Interviewer: The target is a bacterial haloacid dehalogenase, possibly a single domain of it, and the binder is a 77-residue miniprotein.
Target sequence: MATALLPDKLDPQRLAFDIDGVVADIMTTFIDLARERYKLHHLRYEDIVDFDLARCLQMDEAVIWEILELLLNRPDELAIALMPHAAPVLTRLAKENPLLFVTARDRAEPIFNWLIKNLPEASPTAIRVIATGDPDLKLDYLQTHKIAYFVEDRLETCFQLAHHGIQPLVFDQPWNRRRHHSFPVIYSWRDLDRILF
Starting binder, the first template: MTEEDLEALIKQSKKFLKQDPQNKEEVFRQLKRLEELFEEVKKKGLPKDSPLSKEAEAALEELRKKKTKIRFKEDGF

Structure prediction before any mutation:
């Protein structure tokens, strides 16, 4: 367990968020699609202990790719839920501060449309999505926007950001628990609520 | 930059894809090249619904899928 503590408060103007696994519960939808379309009823969310799904899930890699393609390219056509408690926190934050999301997705528009659909009480003008196309490119955009804190579930990105002076806040997921790190951990959007308000 | 240049780049991109490229940087470079040329030709009046525009969009979609597949193998989801 890391010894780093969450900050007591942080400046929302210096905070940005990843989307997948932080705001968008894409892996619950992955499991649902695997069950509904491929009859894979044995898969559990807690079995997703690695970013390489082929290493941790007993299923055909071709099926993994088919489902991931839907989630990545057509998120607004799927019933992807927000992570628990994300909607009220993001809605409240958006009233006083523009929201910045930085994602490794290739295109911003589909996931922006998904955000608007799932945050109907937030003004669309308060929501900004940067789609970098590569997780390694998030750093450049975060530095340009003077971001000091980034909520992220991918530990390799967290290590990169920390090396360059951006404090990662690790959003707790089964797929980031097996590797040692010392970064602060967000266990839920309730933790974010506490440090923002 | 002309519609003929865009047609040629689309054909090159299809040939590139048939070779089943595995290098992410090569796929990204091809994707960026086609995106930039398509935007330039659109600025010069190529209609969005034209057959050439639809061919460009289809080739772009295939390049993005290929990049995503390679990224999945290298970096995870």
């Amino acid at each position: 367990m890391a010894t780093a503590l969450l900050p007591d408060k942080l400046d929302p103007q210096r905070l940005a968020f990843d989307i997948d696994g932080v705001v968008a519960d894409i892996m619950t939808t992955f499991i649902d699609l695997a069950r509904e379309r491929y009859k894979l009823h044995h898969l559990r969310y807690e079995d997703i202990v690695d970013f390489d799904l082929a290493r941790c899930l007993q299923m055909d890699e071709a099926v993994i790719w088919e489902i991931l393609e839907l989630l990545l390219n057509r998120p607004d056509e799927l019933a992807i839920a927000l992570m628990p408690h994300a909607a009220p926190v993001l809605t409240r934050l958006a009233k006083e501060n523009p929201l910045l999301f930085v994602t490794a997705r290739d295109r911003a528009e589909p996931i922006f449309n998904w955000l608007i659909k799932n945050l109907p009480e937030a003004s669309p003008t308060a929501i900004r999505v940067i789609a970098t196309g590569d997780p390694d490119l998030k750093l450049d955009y975060l530095q340009t926007h003077k971001i000091a804190y980034f909520v992220e579930d991918r530990l390799e990105t967290c290590f990169q950001l920390a090396h360059h002076g951006i404090q990662p806040l690790v959003f707790d997921q089964p797929w980031n628990r097996r590797r040692h790190h010392s970064f602060p951990v967000i266990y839920s959007w309730r933790d974010l609520d506490r440090i923002l308000f | 930059m002309t519609e003929e240049d865009l047609e040629a780049l689309i054909k090159q991109s299809k040939k590139f894809l048939k070779q089943d490229p595995q290098n992410k940087e090569e796929v990204f470079r091809q994707l960026k090249r086609l995106e930039e040329l398509f935007e330039e030709v659109k600025k010069k009046g190529l209609p969005k619904d034209s057959p050439l525009s639809k061919e460009a969009e289809a080739a772009l979609e295939e390049l993005r899928k290929k990049k995503t597949k390679i990224r999945f193998k290298e970096d995870g989801f």
Every effect discussed here rests on how a structure prediction model rates the interface, so structures and outcomes alike are computed, not measured. Identify the impact of lysine 67 to histidine on the binding strength of this binder.

Designer: Predicted binding strength increases, by a large margin, so this mutant becomes the template. Lys67, on the binder's helix 3, forms a salt bridge with the target's Asp106 and a side-chain hydrogen bond to the backbone of Gly133. His67 gives up the salt bridge, keeps the hydrogen bond and packs against Gly133. Nearby, binder Phe28 now packs on Asp106. A plausible reason is that the flat ring combines polar and packing contact where lysine relies mostly on charge.

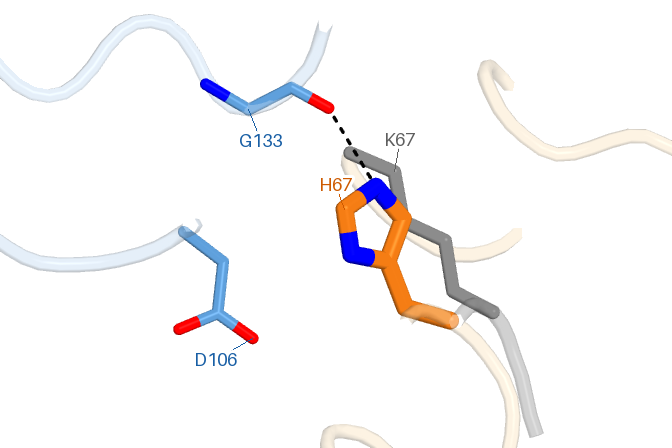
Lysine 67 to histidine, with the old side chain in gray, the new one in orange and target residues Asp106 and Gly133 in blue. Throughout, dashed lines are the polar contacts of just the one model drawn; the text counts only contacts that most of the models share.

Interviewer: On helix 2, would glutamate 35 to arginine be a gain or a loss for binding to the target?

Designer: A loss, and a large one by prediction; the template stays. Glu35 sits at the edge, only just reaching the target's Arg107. With arginine there, the model cannot place the complex confidently, so there are no new contacts to read. The likely problem is charge: a mild attraction to Arg107 becomes positive facing positive.

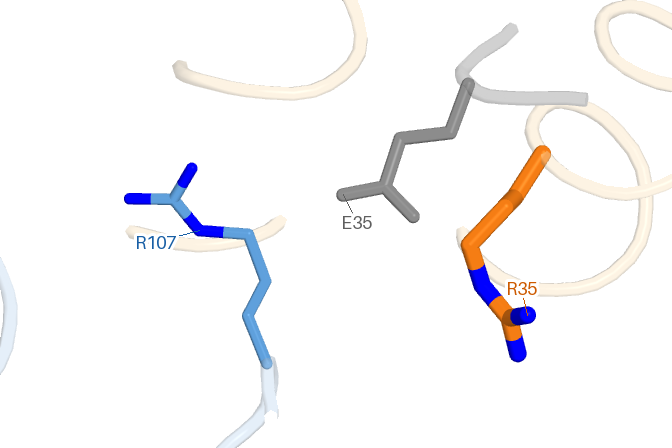
Glutamate 35 to arginine, shown beside target residue Arg107.

Interviewer: Quick q: does leucine 31 to arginine, also on helix 2, make the binder bind the target better?

Designer: No, it is predicted to bind far worse, and the template is kept. Leu31 packs on the target's Asp106. The arginine mutant has no reliable predicted pose, so its own contacts are unknown. Arginine could in principle attract Asp106, but that evidently doesn't rescue the prediction. Swapping a compact, greasy side chain for a long, charged one probably disturbs the packing here.

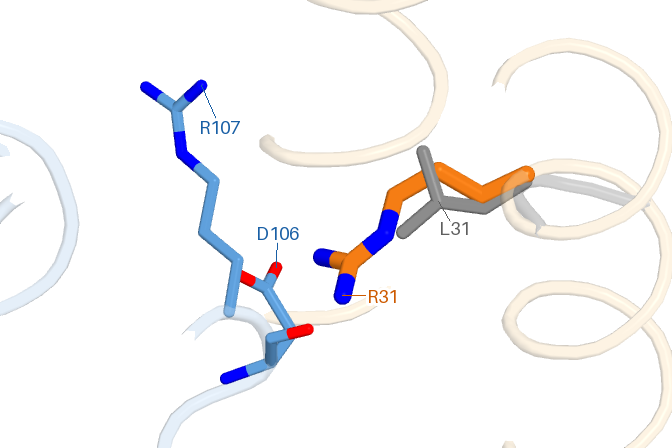
Leucine 31 to arginine, laid onto the earlier design's pose, with target residues Asp106 and Arg107.

Interviewer: Identify the impact of threonine 68 to aspartate, on helix 3, on binding strength.

Designer: Predicted binding strength decreases, so the template doesn't change. Thr68 packs on the target's Trp65 and Leu72 and hydrogen-bonds to Asn73. Asp68 keeps only the Leu72 packing and lies close to Asp106, another negative charge. The binder's Arg71 also loses its packing on Ala104. Thr68 probably suits this spot because it is small, partly greasy and uncharged.

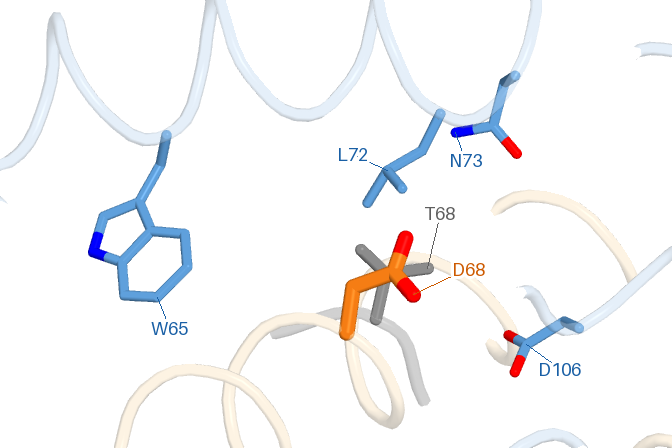
Threonine 68 to aspartate, with target residues Trp65, Leu72, Asn73 and Asp106.

Interviewer: Now a double mutant: glutamate 25 to proline on helix 2, with isoleucine 70 to leucine on helix 3. Would the pair be a gain or a loss?

Designer: Neither one; predicted binding is about the same, and the template stays. Glu25 lies near the target's Asp134, an unfavorable pairing of like charges, and Pro25 makes no steady contact. Residue 70 has no steady target contact as either isoleucine or leucine. With so little touching the target, a flat result is unsurprising, though the pair can't show what each mutation does alone.

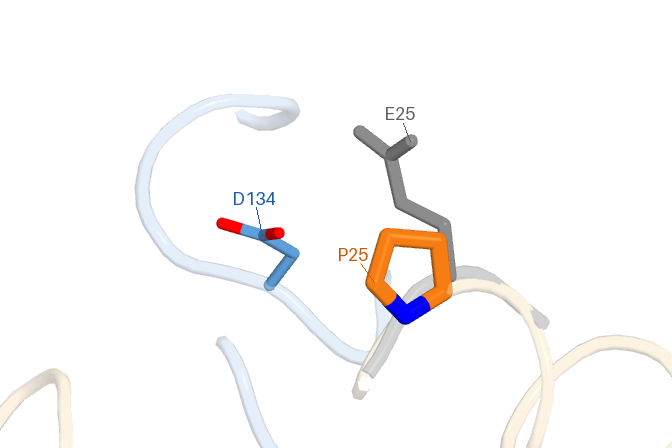
Glutamate 25 to proline, near target residue Asp134.

Interviewer: Quick q: does glutamate 61 to methionine, on helix 3, make the binder bind better?

Designer: No, predicted binding stays about the same, and the template is retained. Glu61 forms a salt bridge with the target's Arg74. Met61 loses it and merely grazes Glu69. The inference is that this salt bridge adds little to the predicted interface.

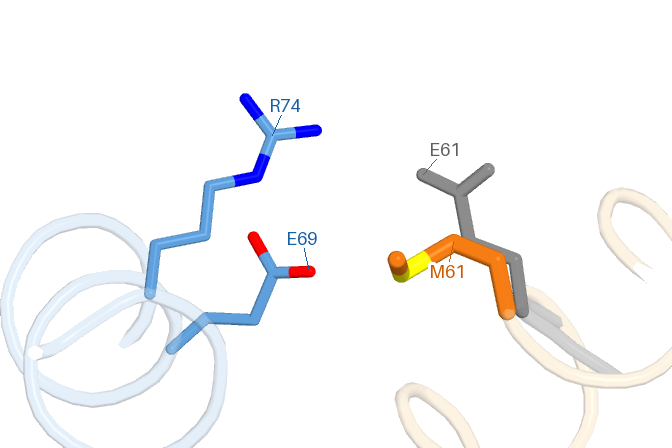
Glutamate 61 to methionine, with target residues Glu69 and Arg74.

Interviewer: Identify the impact of lysine 65 to glutamate, one turn further along helix 3.

Designer: Predicted binding strength decreases; the template holds. Lys65 packs along the target's Glu69, its opposite in charge. Glu65 instead sets negative beside negative, which likely explains much of the drop. Two other binder contacts also vanish: Glu61's salt bridge with Arg74 and Arg71's hydrogen bond to the backbone of Ala104.

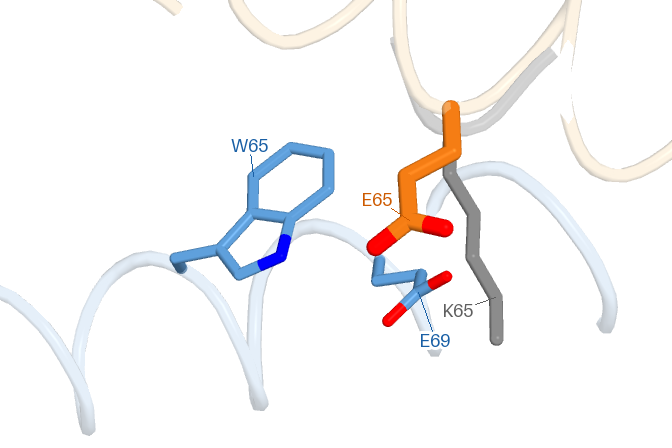
Lysine 65 to glutamate, with target residues Trp65 and Glu69.

Interviewer: At the binder's last residue, would phenylalanine 77 to tyrosine be a gain or a loss?

Designer: A loss, by prediction, so the template remains. Phe77 packs among the target's Met27, Ile48, Phe51, Leu53, Leu68 and Trp175, and its backbone hydrogen-bonds with that of Phe51. Tyr77 keeps the backbone bond and the packing on Met27 and Phe51. It loses Ile48, Leu53, Leu68 and Trp175, and touches Ile26 and Asp20 instead. The added hydroxyl is probably a poor match for so greasy a pocket.

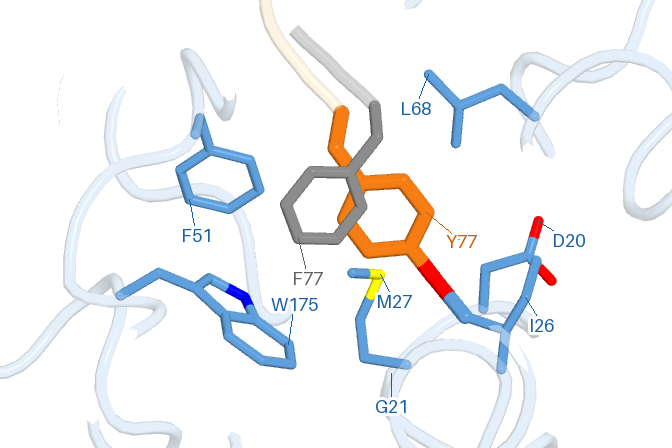
Phenylalanine 77 to tyrosine, with target residues Asp20, Gly21, Ile26, Met27, Phe51, Leu68 and Trp175.

Interviewer: Quick q: do glutamate 25 to proline and alanine 59 to valine, the latter on helix 3, together make the binder bind better?

Designer: Yes, predicted binding goes up, and this double mutant is the new template. The contacts don't explain why. Pro25 leaves behind Glu25's closeness to Asp134, while residue 59 has no steady target contact before or after. Proline 25 also appears in the earlier flat pair, but neither mutation is tested alone, so the credit stays shared.

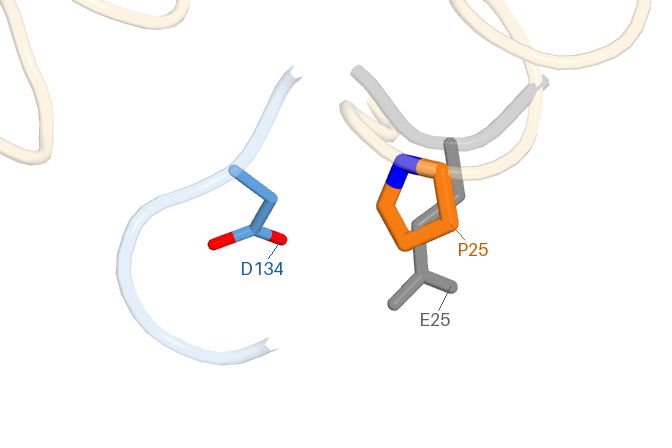
Glutamate 25 to proline, near target residue Asp134, in the mutant that also carries valine 59.

Interviewer: Identify the impact of lysine 32 to glutamine, on helix 2, combined with phenylalanine 72 to glycine, on helix 3.

Designer: Predicted binding strength decreases sharply, and the template stays. Lys32's side chain hydrogen-bonds to the backbone of the target's Asp106, while Phe72 packs on Trp65 and Leu68. The mutant gives no trustworthy pose. Glycine has no side chain to fill the space Phe72 occupies, a likely cost, but the pair doesn't separate that from the change at 32.

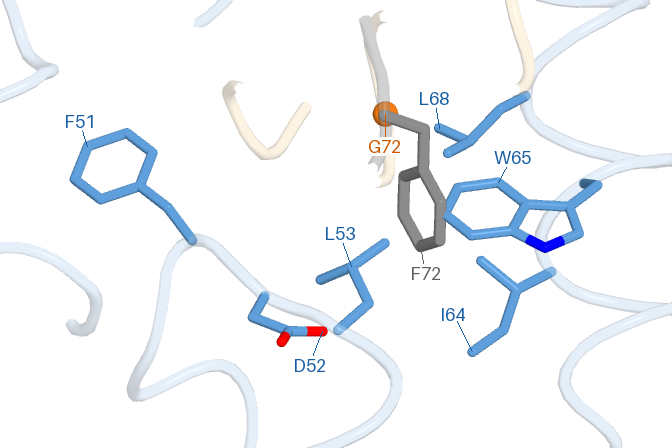
Phenylalanine 72 to glycine, with target residues Phe51, Asp52, Leu53, Ile64, Trp65 and Leu68.

Interviewer: Would histidine 67 to tyrosine plus phenylalanine 77 to tyrosine be a gain or a loss?

Designer: A loss, and a large one by prediction; the template is unchanged. His67 has its hydrogen bond and packing at Gly133, and Phe77 its greasy pocket. No dependable pose emerges for the pair. Tyrosine 77 alone is already predicted to weaken binding, so it may contribute, but tyrosine 67 is never seen by itself.

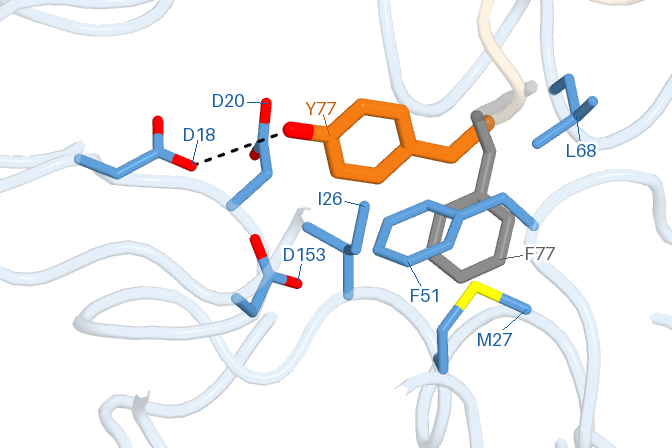
Phenylalanine 77 to tyrosine, in the mutant that also carries tyrosine 67, with target residues Asp18, Asp20, Ile26, Met27, Phe51, Leu68 and Asp153.

Interviewer: Quick q: do lysine 69 to tyrosine and phenylalanine 77 to glutamate make the binder bind better?

Designer: No, the pair is predicted to bind far worse, and the template stays. Lys69, on helix 3, packs on the target's Trp65; Phe77 fills its pocket. Again the model finds no pose it trusts. A negative charge among greasy side chains is a likely culprit, though tyrosine 69 can't be cleared.

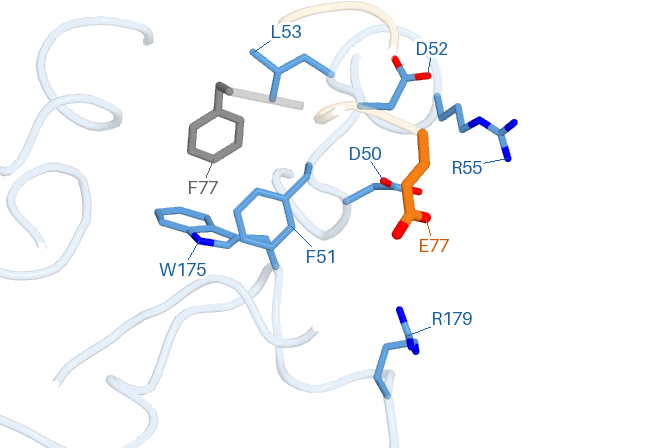
Phenylalanine 77 to glutamate, laid onto the earlier design's pose, with target residues Asp50, Phe51, Asp52, Leu53, Arg55, Trp175 and Arg179.

Interviewer: Identify the impact of lysine 32 to isoleucine with aspartate 75 to arginine, near the end of helix 3.

Designer: Predicted binding strength decreases, again by a wide margin, so the template is kept. Asp75 forms a salt bridge with the target's Arg154, adds a backbone hydrogen bond to it and packs on Pro135, despite lying near Asp134. Lys32 has its bond to Asp106's backbone. No confident pose shows what replaces these. Arginine 75 would likely repel Arg154, while isoleucine 32 cannot hydrogen-bond through its side chain; the shares are unknown.

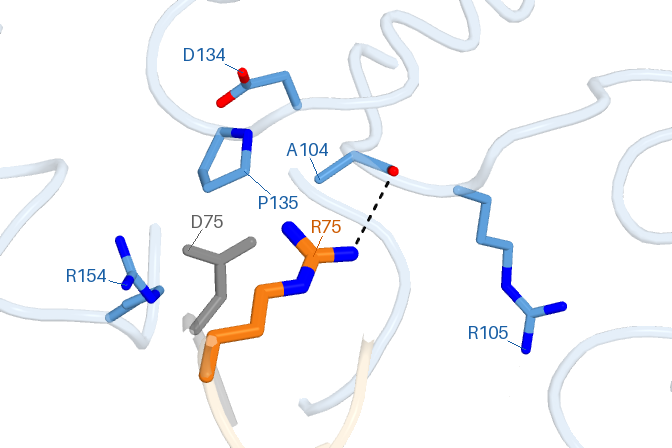
Aspartate 75 to arginine, with target residues Ala104, Arg105, Asp134, Pro135 and Arg154.

Interviewer: Would phenylalanine 72 to isoleucine be a gain or a loss?

Designer: A gain, by prediction, and this mutant becomes the template. Phe72 packs on the target's Trp65 and Leu68; Ile72 keeps both and adds Leu72. Elsewhere on the binder, Lys65 now packs on Trp65, Thr68 hydrogen-bonds to Asn73 and Phe77 reaches Ile26. Isoleucine is smaller but still greasy, which probably lets it fit this surface more closely.

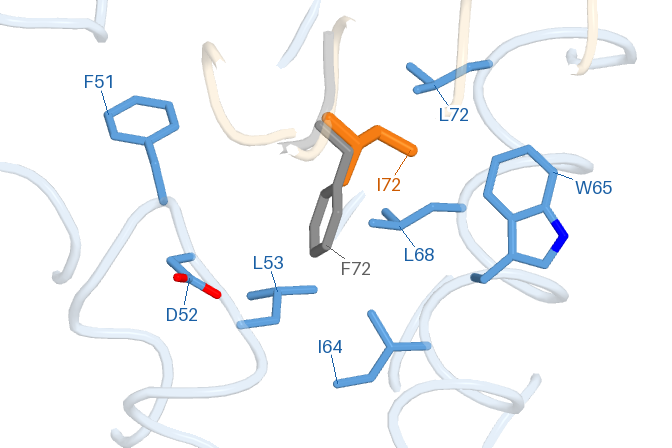
Phenylalanine 72 to isoleucine, with target residues Phe51, Asp52, Leu53, Ile64, Trp65, Leu68 and Leu72.

Interviewer: Quick q: do phenylalanine 28 to tyrosine and lysine 32 to arginine, both on helix 2, make the binder bind better?

Designer: No, the pair is predicted to bind worse, and the template stands. Tyr28 keeps Phe28's packing on the target's Asp106, Thr132 and Gly133, and adds a side-chain hydrogen bond to Asp106's backbone. Arg32 loses Lys32's hydrogen bond to that backbone and hardly meets Asp106. That lost bond may outweigh the new one, but the two mutations aren't separated.

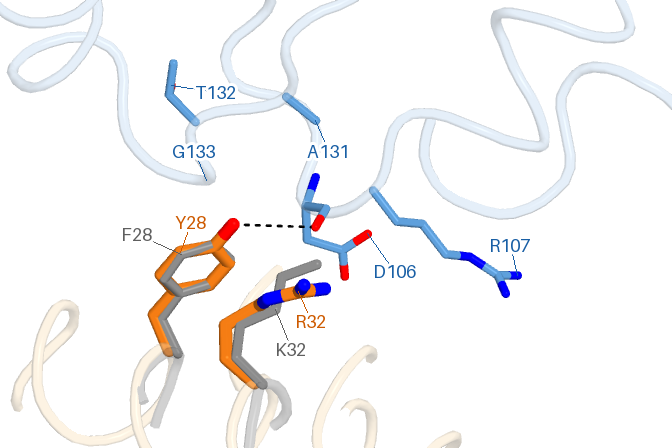
Phenylalanine 28 to tyrosine and lysine 32 to arginine, with target residues Asp106, Arg107, Ala131, Thr132 and Gly133.

Interviewer: Which design is the overall best?

Designer: The template with proline 25, valine 59, histidine 67 and isoleucine 72. Its predicted binding is far better than the starting design's, though whether it really binds is unknown.
Final binder: MTEEDLEALIKQSKKFLKQDPQNKPEVFRQLKRLEELFEEVKKKGLPKDSPLSKEAEAVLEELRKKHTKIRIKEDGF

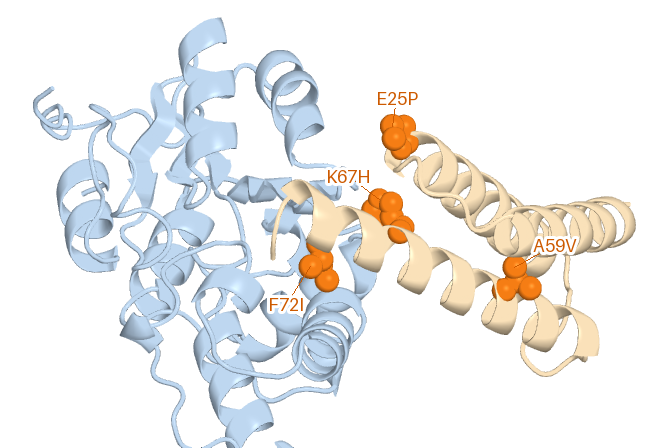
The whole final complex, with the target in pale blue, the binder in pale orange and the side chains that differ from the start as orange spheres.

Interviewer: So what does this target want from a binder?

Designer: The predictions favor a greasy anchor at the binder's end. Phe77 fills the pocket around Met27, Phe51, Leu68 and Trp175; tyrosine weakens it, and glutamate appears only in a failing pair. Beside it, residue 72 favors a greasy side chain that fits Trp65, Leu68 and Leu72, with isoleucine ahead of phenylalanine.

Around Asp106 and Gly133, they favor histidine at 67, leucine at 31 and, more tentatively, Phe28 and Lys32, whose replacements are tested only in pairs. Thr68 should stay small and uncharged.

Charge needs matching: lysine 65 beside Glu69, and probably aspartate 75 beside Arg154. Avoid glutamate at 65, aspartate at 68 and arginine at 31 or 35. Not every salt bridge matters, since losing Glu61's changes little. And the gain shared by proline 25 and valine 59 is a reminder that contacts don't explain everything.